The target was flagellar basal body rod protein FlgB from Borreliella burgdorferi.

Target sequence: MNDFERSVDFSHRYLDVLSLRQSVISDNIANIDTPNFKRSKISFESELEKAFLNEDKNDLNLIKSSDKHLSGFKNLKYSDVKPHRVLDHFSTMNNNGNNVDIDSEVKALVQNQMMYHLMTNVQAHYFKSINIVLK

Starting minibinder sequence: SDDEEEREILKAKLIILRGARKMIRPLLKSVRKNIKSKRGFLKNAYKRGKISKKSYKEYSKFLKVGDTSKELLEDFLEENEENIEEIEEELS

Structure prediction before any mutation:
């Protein structure tokens, strides 16, 4: 897989994470009246940031121990980062033991859409450049 | 030999264009579903009194940004299909 295909593959994976987060947020809101429901969230960006920080440390380690260098860079670390579904354990906010806050969920949905749009615009622009070059 | 080289260049262009189409079609499908799903969800939340009219209007403005992304992908696919057809005719 060349660098171009690798970049597109990462973008699709991140859009899949954003789609998963949307479905989890939608499930939380759909269950606002469900007794004893505990909301979930998707954690991904912090794990991705940790993977970037580990690469910086690995770069320093590569300087120290070059004989540990196998084939390829730590590309598998980026591709290995997966979203986590995390339960939110709070005291009840509703009489039915439910901890969903609708305004917070809608705000999270909008923030998720803004990221989704940013990623799709980057992809759309990238592919438009390919058509222009091949003409 | 120039004719053969030209045909190989066209074949290489065709491979790249078809590959891009293969990658973009699922992306456009996902973008269309995402826009429709979020727009429908916000509309239902407002109708059920779950969010205020001010919040509904504010968040709906952000959803229009997704239409730009969809239009860019649609324009790409239209241009991409035209280029593919043109090359296919030259190679036929």
């Amino acid at each position: 897989m060349n660098d171009f295909e690798r970049s597109v593959d990462f973008s699709h994976r991140y859009l899949d994470v954003l789609s998963l987060r949307q479905s989890v947020i939608s499930d939380n809101i759909a269950n606002i009246d469900t007794p004893n429901f505990k909301r979930s969230k998707i954690s991904f960006e912090s794990e991705l940031e940790k993977a970037f920080l580990n690469e910086d440390k690995n770069d320093l380690n590569l300087i120290k121990s070059s004989d540990k260098h196998l084939s390829g860079f730590k590309n598998l670390k980026y591709s290995d980062v997966k979203p986590h579904r995390v339960l939110d354990h709070f005291s009840t906010m509703n009489n039915n033991g439910n901890n969903v806050d609708i305004d917070s969920e809608v705000k999270a949905l909008v923030q998720n859409q803004m990221m989704y749009h940013l990623m799709t615009n980057v992809q759309a622009h990238y592919f438009k450049s390919i058509n222009i070059v091949l003409k | 030999s120039d004719d053969e080289e030209e045909r190989e260049i066209l074949k290489a262009k065709l491979i790249i264009l078809r590959g891009a189409r293969k990658m973009i079609r699922p992306l456009l499908k996902s973008v269309r579903k995402n826009i429709k799903s979020k727009r429908g969800f916000l509309k239902n939340a407002y109708k059920r009194g779950k969010i205020s009219k001010k919040s509904y209007k504010e968040y709906s403005k952000f959803l229009k940004v997704g239409d730009t992304s969809k239009e860019l992908l649609e324009d790409f696919l239209e241009e991409n299909e035209e280029n593919i057809e043109e090359i296919e005719e030259e190679l036929s």

All structures and binding effects described here were predicted from modelled interfaces, and none was measured.

K50V, in a loop of the binder, was predicted to preserve affinity compared with the starting design, which served as the first parent. The replacement exchanged a long, positively charged side chain for a small, branched hydrophobic one. Neither design could be placed reliably on FlgB, so there were no contacts to interpret, and the parent was kept.

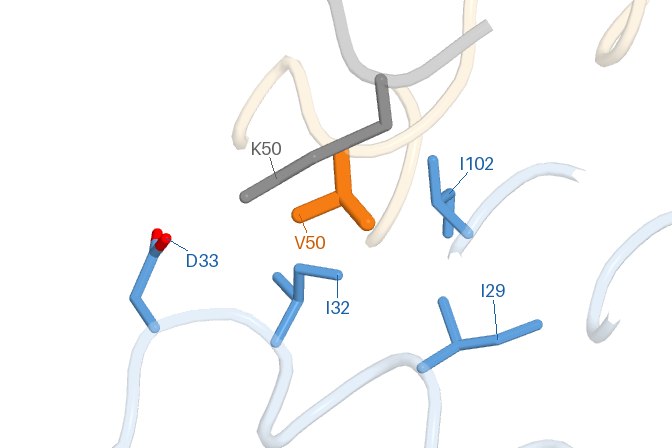
K50V is shown with target residues I29, I32, D33 and I102, with the old side chain in gray, the new one in orange and the target's residues in blue. In every panel, a dashed line is a polar contact in that particular model; a bond that most other predictions lack is treated as absent in the text.

Swapped into the parent's second helix, L73Y did not appreciably alter predicted binding. Tyrosine brought an aromatic ring and a hydroxyl in place of an aliphatic side chain, but the binding geometry stayed uncertain. Leucine was retained.

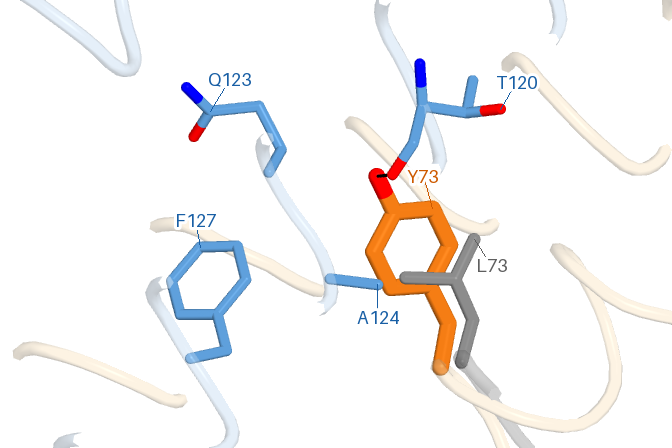
L73Y is shown with target residues T120, Q123, A124 and F127.

Computed affinity following S69A, also in the second helix, was maintained at the parent's level. Alanine removed a hydroxyl and generally suits a helix better than serine, yet neither difference registered in this poorly defined complex. The variant was set aside.

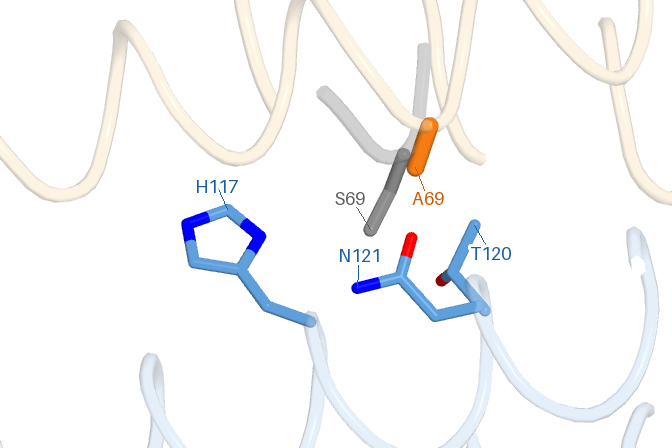
S69A is shown with target residues H117, T120 and N121.

M23F, in the binder's first helix, probably produced looser predicted binding than the parent. A rigid ring may have been harder to accommodate than flexible methionine, although no dependable contacts supported that inference. Methionine stayed.

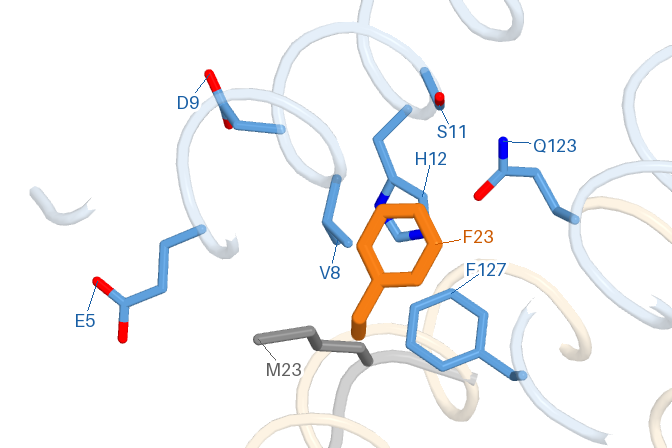
M23F is shown with target residues including E5, V8, H12, Q123 and F127.

Per the model, binding after D75Q moved neither up nor down relative to the parent. The replacement removed a negative charge from the second helix while keeping the position polar. The binder's placement remained unresolved, and the parent was unchanged.

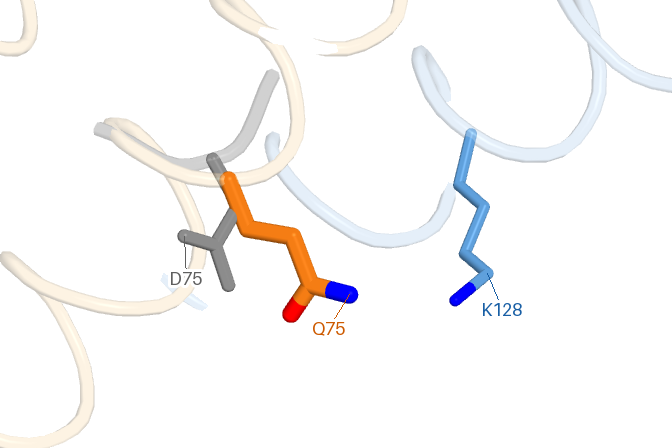
D75Q is shown with target residue K128.

The binder bearing N34Y was expected to stick to the target about as well as the parent. A small amide in the first helix became a large aromatic side chain, with no trustworthy picture of what either touched. Asparagine was kept.

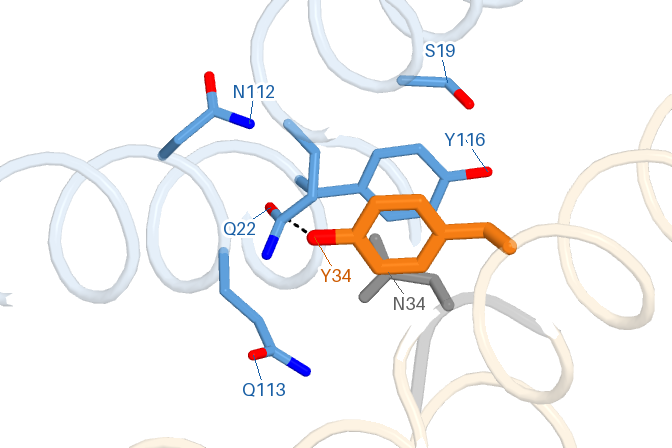
N34Y is shown with target residues S19, Q22, N112, Q113 and Y116.

E79H, compared with the parent, was predicted to preserve affinity. It traded a carboxylate in the second helix for a mostly neutral imidazole ring. Without a settled interface, the tie said little about the value of that charge, and the replacement was not carried forward.

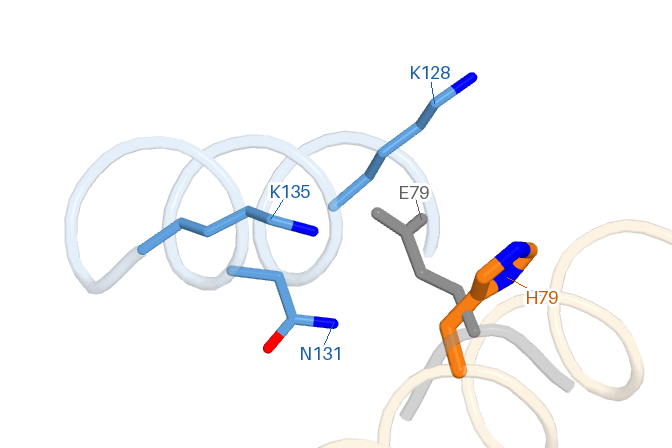
E79H is shown with target residues K128, N131 and K135.

Introduced into the parent, S69N left modelled binding essentially unaltered. Asparagine offered a somewhat larger polar group at this second-helix position and was tolerated as alanine had been. The complex was still ill defined, and serine remained.

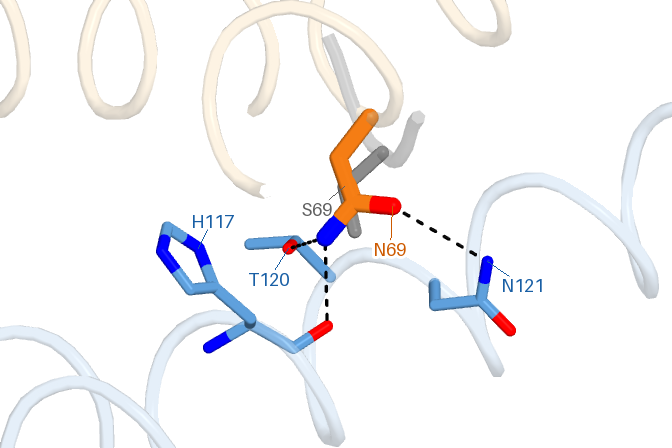
S69N is shown with target residues H117, T120 and N121.

Predicted affinity following S69H decreased with the parent as reference, and the variant was dropped. Since alanine and asparagine had both been tolerated, the bulkier ring may have exceeded the room available at this position. No reliable structure was available to confirm a clash.

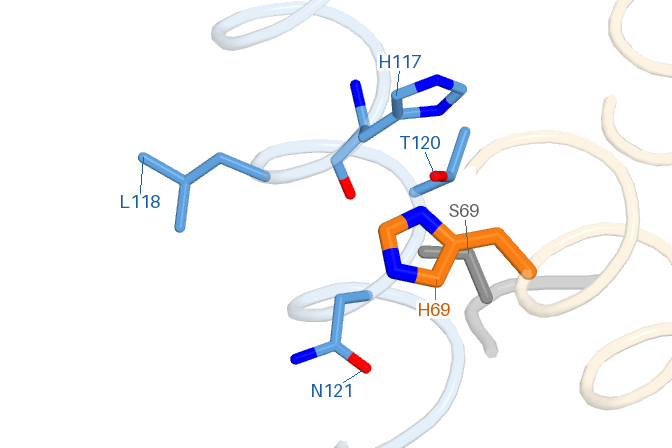
S69H is shown with target residues H117, L118, T120 and N121.

I16L, in the first helix, produced computed binding equivalent to the parent's. The two side chains share size and hydrophobicity and differ in branching, so the replacement was conservative. It left the docking uncertain and was not adopted.

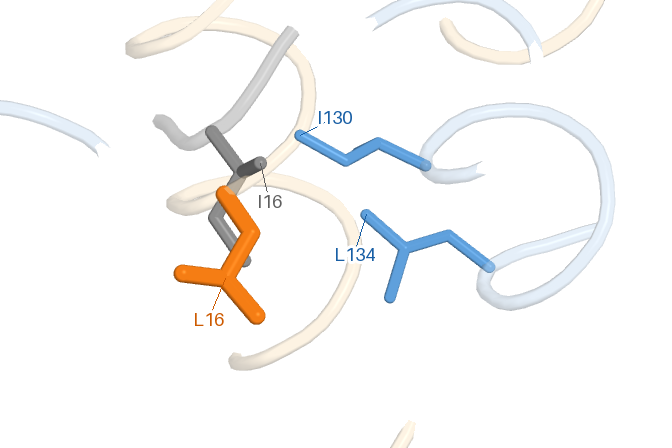
I16L is shown with target residues I130 and L134.

Per the model, binding after F41I moved sharply upward relative to the parent. With phenylalanine at this first-helix position, the binder had lacked a convincing orientation on FlgB. With isoleucine it took a defined one, in which binder I41 rested against target S26 and L109.

Both target residues lay in helices, and a compact aliphatic side chain plausibly fitted against them where a broad ring had kept the surfaces from closing. This remained an inference, since the phenylalanine's contacts were unknown, but both side chains are hydrophobic, which pointed to size and shape. The F41I variant became the parent.

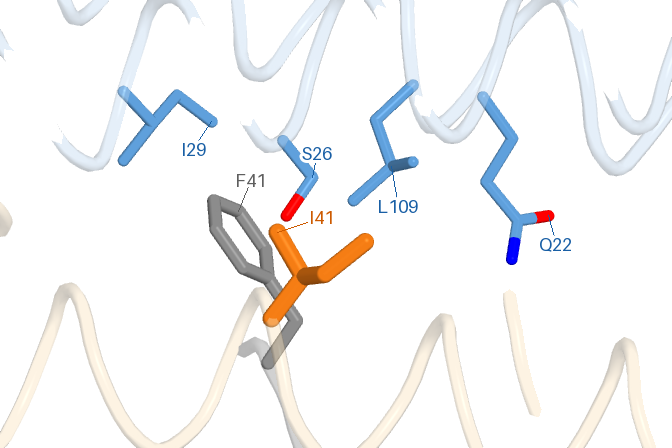
F41I is shown with target residues Q22, S26, I29 and L109.

The binder bearing N34I was predicted to stick to the target far worse than this new parent. In the first helix, binder N34 had formed a hydrogen bond with target Q22 and lain against target Y116. Isoleucine kept the Y116 contact, reached target S19 and made a backbone hydrogen bond with Q22, but its side chain could form no hydrogen bonds.

The effects spread further. Binder K38 lost its hydrogen bonds to target Q22 and N112, and binder K13 lost one to the backbone of target L134. New contacts from binder M23, P26 and L27 to target E5, H12 and S11, respectively, did not compensate. The likely cause was disruption of the polar network around target Q22. The earlier tie for N34Y did not contradict this, because that parent had no defined interface to disrupt. N34 was retained.

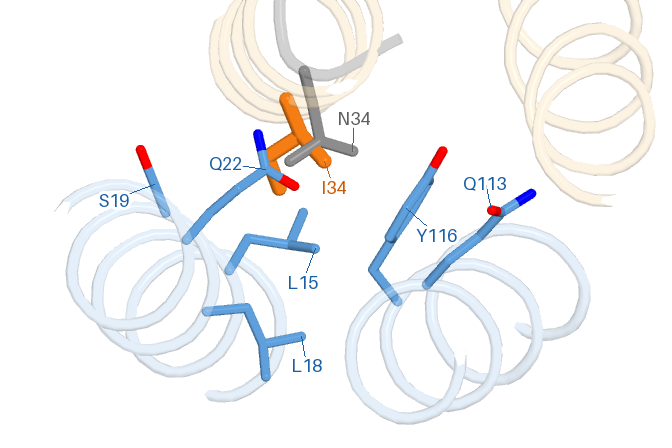
N34I is shown with target residues L15, L18, S19, Q22, Q113 and Y116.

K50H, compared with the parent, was predicted to enhance affinity. From the binder's loop, K50 had leaned against target I32 and I102 and formed a salt bridge with target D33. Histidine kept both hydrophobic contacts and gave up the salt bridge, so the contacts alone did not explain the gain.

A compact, largely neutral ring may have covered the two isoleucines at a lower cost in desolvation and flexibility than lysine. Valine had brought no benefit here, but it was tried before the binder had a defined orientation, so the two replacements were not directly comparable. K50H joined F41I in the parent.

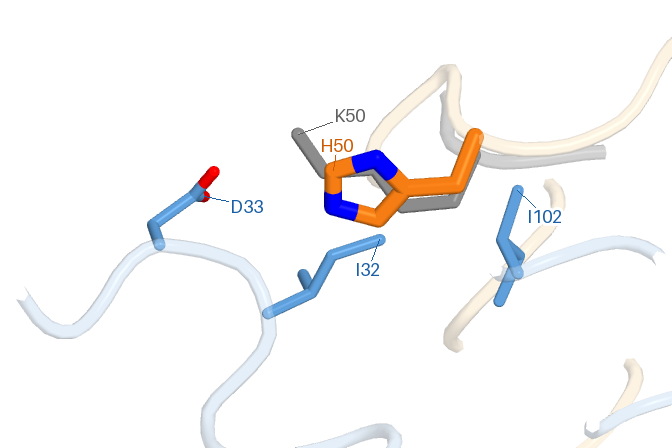
K50H is shown with target residues I32, D33 and I102.

Swapped into the parent's second helix, G66T did not noticeably alter predicted binding. Glycine had only grazed target Q113 and H117, whereas threonine sat against both, with a hydrogen bond to Q113 and a backbone hydrogen bond to H117. Binder S30 also gained a backbone hydrogen bond to target Y116, while binder R48 and F62 met target A30 and Q113, respectively.

In exchange, binder V65 lost its packing and backbone hydrogen bond with target H117, and binder K13 lost its bond to the backbone of target L134. The gains and losses apparently cancelled, a reminder that added contacts at the replaced residue can come at a neighbour's expense. Glycine was kept.

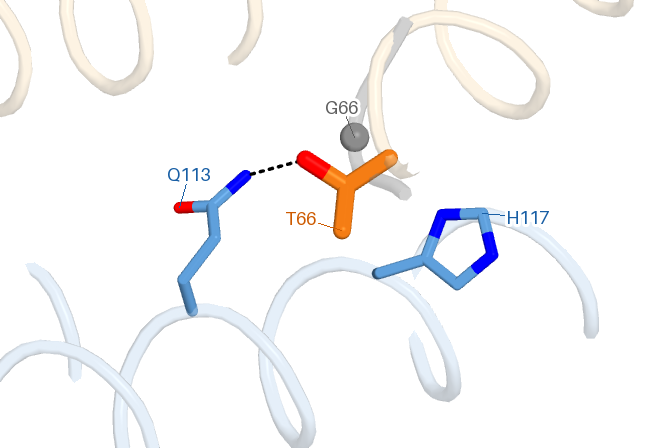
G66T is shown with target residues Q113 and H117.

Modelled affinity following V65N was maintained relative to the parent. In the second helix, valine had touched target M114 and H117 and made a backbone hydrogen bond with H117, while asparagine found no lasting partner. Binder L27 shifted from target Q123 to target H12, binder M23 picked up target E5 and V8, and binder S69 lost its hydrogen bond to target N121. Either the valine contributed little or the new first-helix contacts offset its loss. The parent stood.

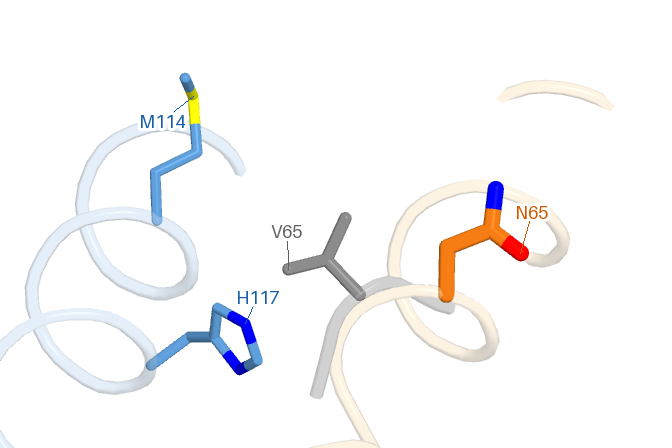
V65N is shown with target residues M114 and H117.

F76V, in the second helix, produced tighter predicted binding than the parent. Phenylalanine had lain against target F127 and K128, and valine kept both contacts while adding a backbone hydrogen bond to target N131. Elsewhere, binder V31 met target T120, binder S69 met target H117, and binder L63 gained a backbone hydrogen bond to target Q113. The hydrogen bonds from binder K13 and S69 to the target's L134 backbone and N121, respectively, were lost, as was the contact between binder L73 and target T120.

The smaller side chain may have let the second helix settle more snugly along FlgB, which would account for changes so far from the replacement. F76V was carried forward.

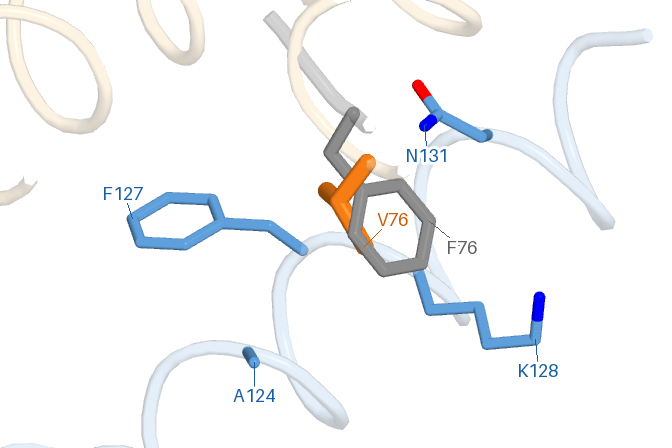
F76V is shown with target residues A124, F127, K128 and N131.

The best design of the series combined F41I, K50H and F76V. It was predicted to bind far better than the starting design, and its interface was modelled with confidence.

Final sequence: SDDEEEREILKAKLIILRGARKMIRPLLKSVRKNIKSKRGILKNAYKRGHISKKSYKEYSKFLKVGDTSKELLEDVLEENEENIEEIEEELS

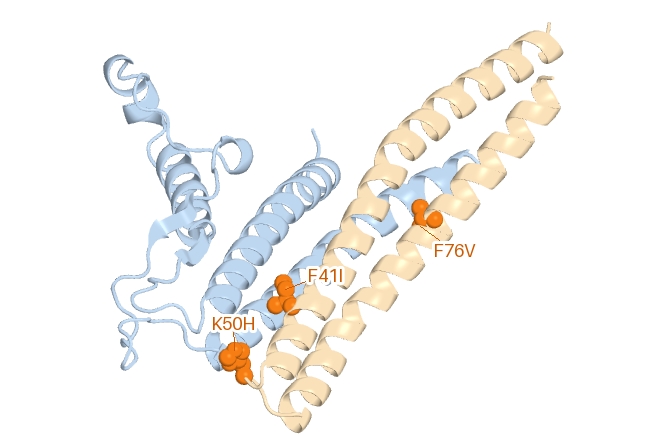
The whole final complex is shown with the target in pale blue, the binder in pale orange and the side chains that differ from the start as orange spheres.

Taken together, the predictions favored a binder that laid two helices along FlgB's helical surface, with compact, branched hydrophobic side chains at two positions: binder I41 against target S26 and L109, and binder V76 against target F127 and K128. In the binder's loop they preferred histidine to lysine at position 50, over target I32 and I102, while binder R48 paired with target D33. They also favored a polar patch, in which binder N34, S37 and K38 hydrogen-bonded to target Q22, with K38 extending to target N112 and Q113.

Other contacts in the final model had less support from the variants. Binder I16 and L17 covered target L134, and binder A20, M23 and I24 gathered around target F127. Binder Y59 and F62 spanned target V106, K107, V110 and M114, binder L72 and L73 met target A124, and binder E79 formed a salt bridge with target K128. Ties obtained before the interface was defined were weak evidence that a position was free to vary.

The predictions argued against phenylalanine at binder positions 41 and 76, and probably at 23, and against histidine at 69, where serine finally sat against target H117 and T120. Above all, they favored a modestly sized aliphatic side chain at binder position 41 and a hydrogen-bonding amide, rather than isoleucine, at binder position 34.